# Minibinder mutations against a DUF4286 family protein

The target is a DUF4286 family protein from Sphingomonadaceae.

Target sequence: MASYILVVPSNAKPGQDEEYNRWYDDTHLGDLLAIPGVTKGRRFNADPASPSPPEANYLAIYEIEAEDGAEVLAELGRRAQAGEMEISPTLDTASARMMLYKAR

Starting binder: SANSPSREEIAANLLFFLLREAAKSDNFSEKEFEGLKERIEEFSPEFREGLKKELEEAYKESQKKKAAKKAAQ

In silico complex, binder last:
């Protein structure tokens, strides 16, 4: 059993932040939290005090407890392919990244 | 394990999914297309050609939806 965080920066398309945030908060977080091993999820805004520009305006961080974090990501992919996840058209697709970090 | 996909395979599959979702919309922009094209170049040759093909098809399909919507207005 190991602990991870999944780090997910992304942007809304220009001028579409309100609907993007509604979708993320009301639907997308829950879809990720439903995946076995995902234990917490929280969203953050880029802050103007940041010394280096954040990668995106928005960030989601999920906490994961699993034997192998890759299996959690594989299940995410399976659910996406099965049509079990809604993706808002307000998401800037090119901005979205997923980075996995394992606890030391 | 032998049954677990590699990290690159997971990344490629997620990107295939996102591209198919973008294809359904009428708002897949040229900026998104160019940004995704750059990301696809970071993949190994094993996945790059399939992802490039999917990107081109998704963009073309979204552009067709955009044109059809404009013609109906």
């Amino acid at each position: 059993m190991a602990s991870y965080i999944l780090v997910v920066p992304s942007n809304a398309k220009p001028g579409q932040d309100e609907e993007y945030n509604r979708w993320y908060d009301d639907t997308h977080l829950g879809d990720l939290l439903a995946i076995p091993g995902v234990t917490k999820g929280r969203r953050f805004n880029a802050d103007p005090a940041s010394p280096s520009p954040p990668e995106a305006n928005y960030l989601a961080i999920y906490e994961i407890e699993a034997e192998d974090g890759a299996e959690v990501l594989a299940e995410l992919g399976r659910r996406a392919q099965a049509g079990e996840m809604e993706i808002s058209p307000t998401l800037d697709t090119a901005s979205a990244r997923m980075m996995l970090y394992k606890a030391r | 394990s032998a049954n677990s996909p590699s990290r690159e395979e997971i990344a490629a599959n997620l990107l295939f999914f996102l591209l198919r979702e973008a294809a359904k919309s009428d708002n897949f922009s040229e900026k998104e297309f160019e940004g995704l094209k750059e990301r696809i170049e970071e993949f190994s040759p094993e996945f790059r050609e399939g992802l490039k093909k999917e990107l081109e098809e998704a963009y073309k399909e979204s552009q067709k939806k955009k044109a059809a919507k404009k013609a109906a207005q």

All structures and outcomes here are model predictions, not experimental measurements.

## N27→F and F28→Y

What do the binder loop mutations N27→F and F28→Y do?

Predicted binding is far weaker than for the starting design. N27 hydrogen-bonds to the target's K13 and P89 backbone, whereas phenylalanine only rests against K13. Y28 loses the faint touch F28 has with K13. The lost hydrogen bonds are a plausible cause, though neither mutation is tested alone.

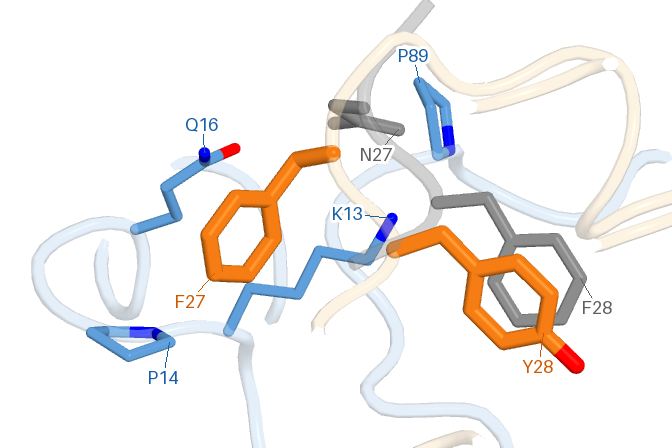
N27→F and F28→Y near the target's K13 and P89, with old side chains gray, new ones orange and target residues blue. Each close-up shows one of several predicted models, with close polar atoms joined by dashes; some don't hold up in repeat predictions, and the text doesn't count them.

## A22→K and E42→L

How does the binder fare with A22→K in helix 1 and E42→L in helix 2?

It is a much poorer predicted binder. Beforehand, A22 grazes the target's T93 and E42 forms a salt bridge with its R97. Leucine cannot make that bridge, and lysine may crowd T93, but the complex is too uncertain to show either effect.

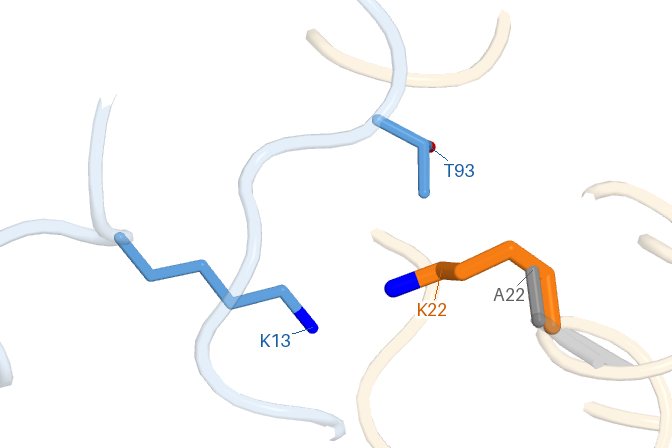
A22→K with the target's K13 and T93.

## L14→K and R39→F

What follows from L14→K in helix 1 and R39→F in helix 2?

Predicted affinity is far lower, and the binder has no reliable placement. Lysine puts a charge where L14 meets the target's hydrophobic L76. Phenylalanine's side chain cannot reproduce R39's hydrogen bonds to the target backbone at T93, A94 and A96. Either could be costly.

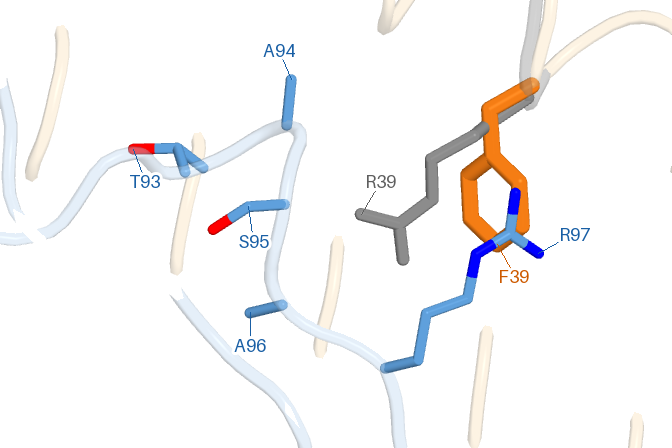
R39→F, laid onto the earlier design's pose, with target residues T93 to R97.

## P5→Y and L36→Y

What about tyrosines, through P5→Y in the N-terminal loop and L36→Y in helix 2?

The pair is predicted to impair binding greatly. Y5 gives up proline's contact with the target's A74. Y36 keeps leucine's contacts with the target's T93 and A94 and adds hydrogen bonds to T93, but binder E32 loses one there. The new bonds may partly just replace an existing one.

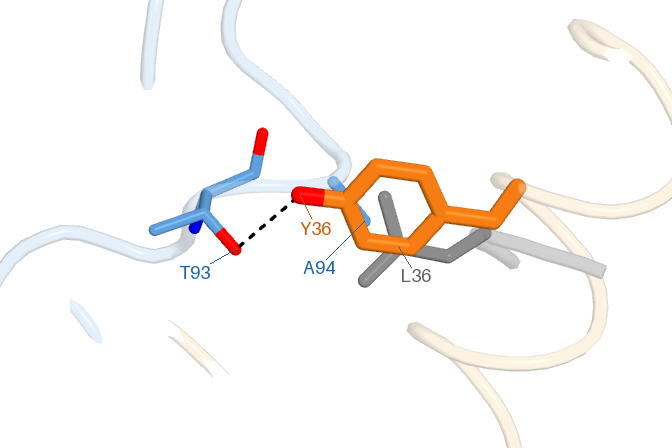
L36→Y with the target's T93 and A94.

## S4→N and L18→S

How do S4→N in the N-terminal loop and L18→S in helix 1 compare?

Predicted binding is much weaker. S4's hydrogen bond to the target's E71 fades to a slight touch. L18 lies against the target's I87, while the small, polar serine only brushes its T93, probably leaving a hydrophobic patch less covered. Binder E32 and R39 also lose hydrogen bonds.

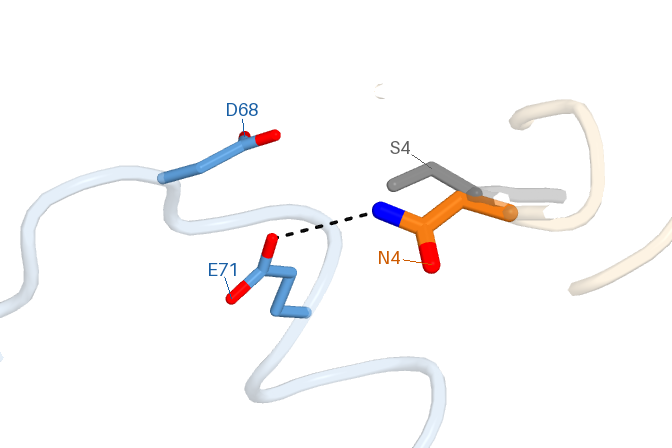
S4→N with the target's D68 and E71.

## F17→L and N27→D

Where do F17→L in helix 1 and N27→D in the loop between the helices lead?

They give a far poorer predicted binder with no dependable pose. Leucine is smaller than the ring that spans the target's A80 and I87. Aspartate lacks asparagine's side-chain hydrogen-bond donor, which presumably serves the target's P89 backbone.

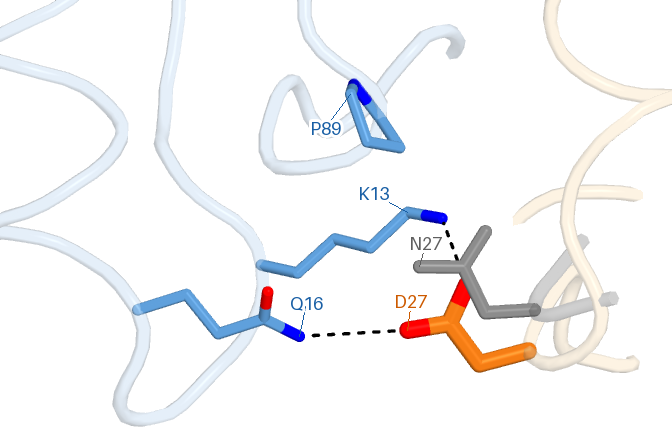
N27→D with the target's K13, Q16 and P89.

## S4→L and E42→R

What happens with S4→L in the N-terminal loop and E42→R in helix 2?

Predicted affinity is higher, and this design becomes the running best. L4 trades serine's hydrogen bond to the target's E71 for packing against A70 and E71, while binder I10 leaves A70. R42 loses the salt bridge to the target's R97 and finds no lasting partner. That bridge is evidently dispensable here, and leucine's nonpolar contact may supply the gain.

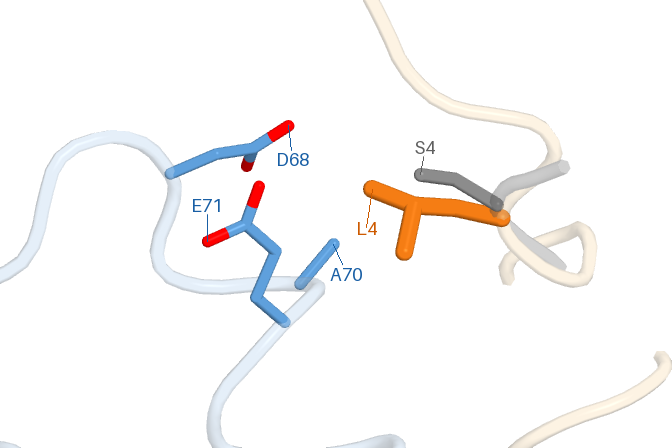
S4→L with the target's D68, A70 and E71.

## K31→A and R39→Q

What is the effect of adding K31→A and R39→Q, both in helix 2?

They are predicted to improve binding, and both are carried forward. Position 31 has no steady contact before or after. Q39 keeps the hydrogen bond to the target's A94 backbone but drops arginine's contacts with A96 and R97. Removing a positive charge beside R97 may relieve repulsion, though alanine could also help by favoring the helix.

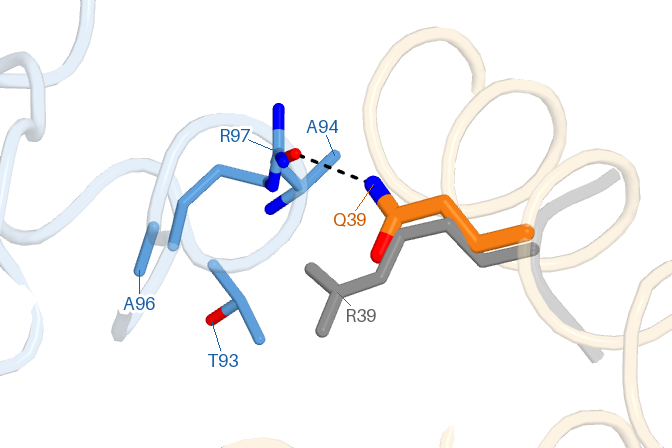
R39→Q with the target's T93, A94, A96 and R97.

## I10→M and L14→F

How does helix 1 respond to I10→M and L14→F?

Predicted binding is stronger, making this the running best. M10 keeps isoleucine's contact with the target's L73. F14 retains the target's L76 and also reaches G77 and M98, although binder P5 leaves A74. Glycine has no side chain, so the ring probably fills open space there.

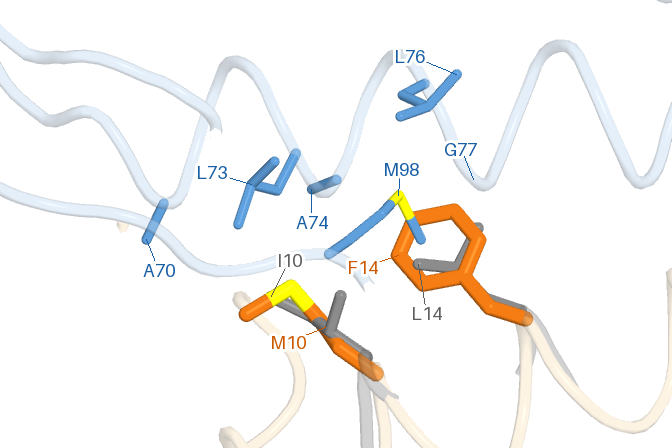
L14→F and I10→M with target residues including L73, L76, G77 and M98.

## F14→L and E21→I

What comes of F14→L and E21→I in helix 1?

Predicted affinity falls sharply, and the binder's position becomes uncertain. The mutations remove the ring against the target's L76, G77 and M98 and the glutamate against its I87. Earlier designs dock with L14, which casts suspicion on the branched isoleucine or on the combination.

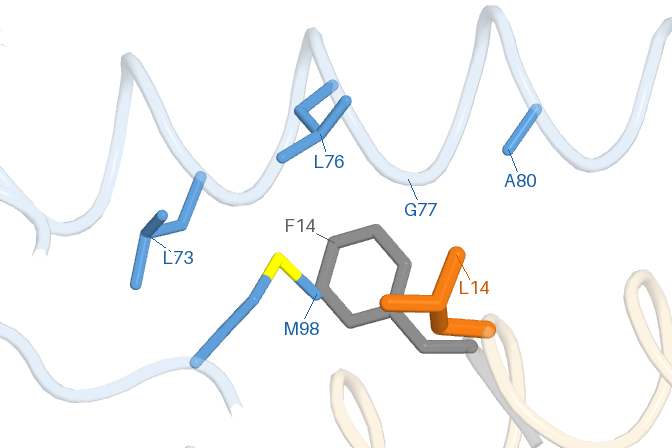
F14→L with the target's L73, L76, G77, A80 and M98.

## A22→P and L36→I

What results from A22→P in helix 1 and L36→I in helix 2?

This is a much poorer predicted binder. P22 sits more firmly against the target's T93 than alanine does, and I36 keeps leucine's partners, T93 and A94. The contacts do not explain the drop. Proline tends to disrupt helices, and isoleucine suits them less than leucine.

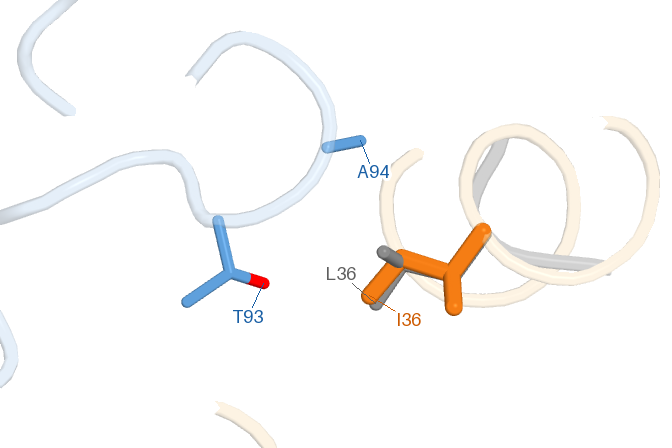
L36→I with the target's T93 and A94.

## E21→D

Does shortening a helix 1 side chain with E21→D matter?

Yes, predicted binding is far weaker. Both residues touch the target's I87, and binder L18 even gains contact with its T93, so the contacts offer no clear reason. With charge unchanged, aspartate's shorter reach or lower helix propensity may be responsible.

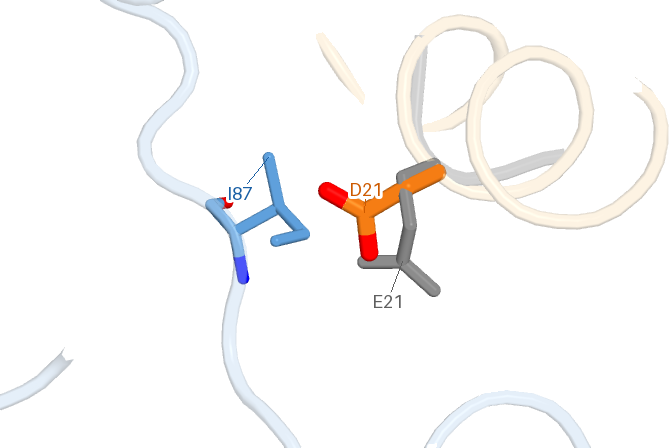
E21→D with the target's I87.

## F17→M and E32→M

How do two methionines fare, F17→M in helix 1 and E32→M in helix 2?

They are predicted to impair binding severely, leaving no trustworthy pose. E32 forms a salt bridge with the target's K13 and hydrogen-bonds to its T93, roles methionine cannot fill. M17 replaces the rigid ring on the target's A80 and I87 with a flexible chain. Their separate costs are unknown.

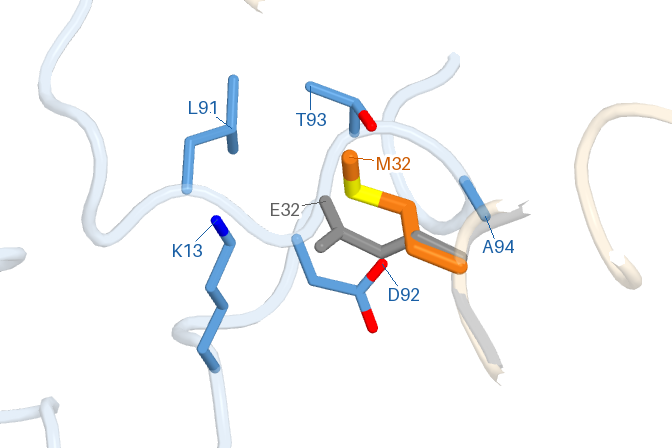
E32→M, laid onto the earlier design's pose, with the target's K13 and L91 to A94.

## E21→R

What does reversing a charge in helix 1 with E21→R do?

Predicted affinity is lower, though the drop is smaller than with aspartate. Arginine leaves the target's I87 and only skims A80, G83 and M85, while binder L18 gains contact with T93. Since aspartate also fares poorly, negative charge alone is not enough, and glutamate's length and shape probably matter.

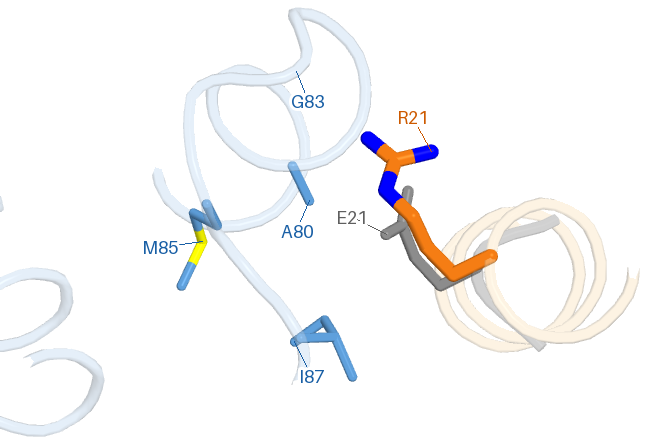
E21→R with the target's A80, G83, M85 and I87.

## S25→Y

What does S25→Y do in the loop between the helices?

It yields a better predicted binder and a new running best. Serine only grazes the target's K13 and P89, whereas tyrosine lies against P89 and hydrogen-bonds to the I87 backbone. This lone mutation earns the credit, probably because aromatic rings pair well with proline and the hydroxyl can reach a polar partner.

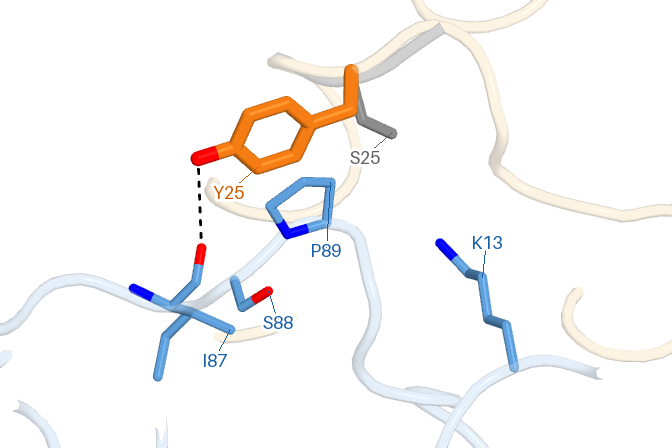
S25→Y with the target's K13, I87, S88 and P89.

## Y25→P and N27→D

How do Y25→P and N27→D in that same loop turn out?

Predicted binding is much weaker. P25 still touches the target's P89 but loses the hydrogen bond to I87. D27 exchanges asparagine's hydrogen bonds to the target's K13 and P89 for a salt bridge with K13 and a hydrogen bond to Q16. Binder E32 loses its own bridge to K13, suggesting that the two acids compete.

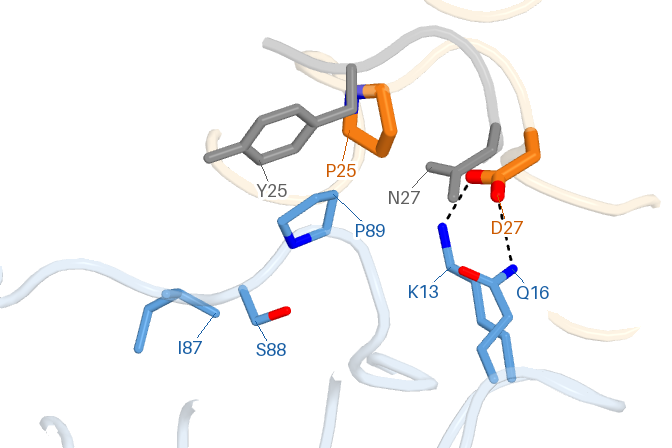
N27→D and Y25→P with the target's K13, Q16, I87, S88 and P89.

## The overall best design

The best design carries S4→L, I10→M, L14→F, S25→Y, K31→A, R39→Q and E42→R. It is a far better predicted binder than the start, with a confidently modelled interface.

Final binder: SANLPSREEMAANFLFFLLREAAKYDNFSEAEFEGLKEQIERFSPEFREGLKKELEEAYKESQKKKAAKKAAQ

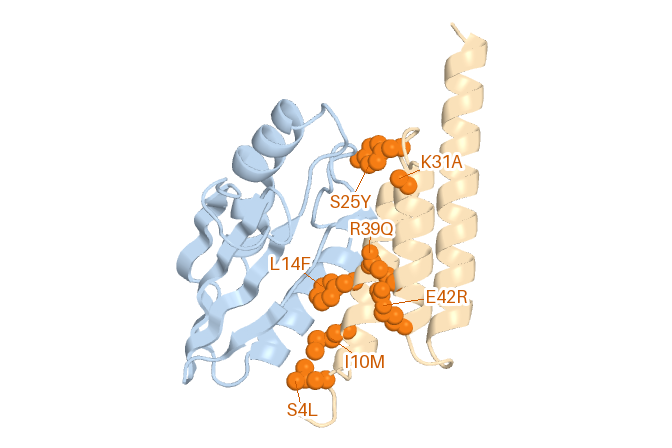
The final complex, with the target pale blue, the binder pale orange and side chains that differ from the start as orange spheres.

## What this target wants from a binder

The predictions favor hydrophobic side chains along the target's helix from A70 to A80 and onto I87: binder L4, M10, the aromatic F14 and F17, and L18. Nearby, binder R20 hydrogen-bonds to the target's Q81, and glutamate is the best residue tried at position 21.

Around the target's K13 and I87 to A94, they favor tyrosine at binder position 25, asparagine at 27 and glutamate at 32 for their hydrogen bonds, with leucine at 36 for packing and neutral glutamine at 39. A salt bridge to the target's R97 appears unnecessary.

They disfavor charged or small polar residues at 14 and 18, losing the ring at 17, proline in helix 1, and an acid at 27 that may compete with E32. Most of this evidence comes from paired mutations, so the firmest lessons are those at positions 21 and 25.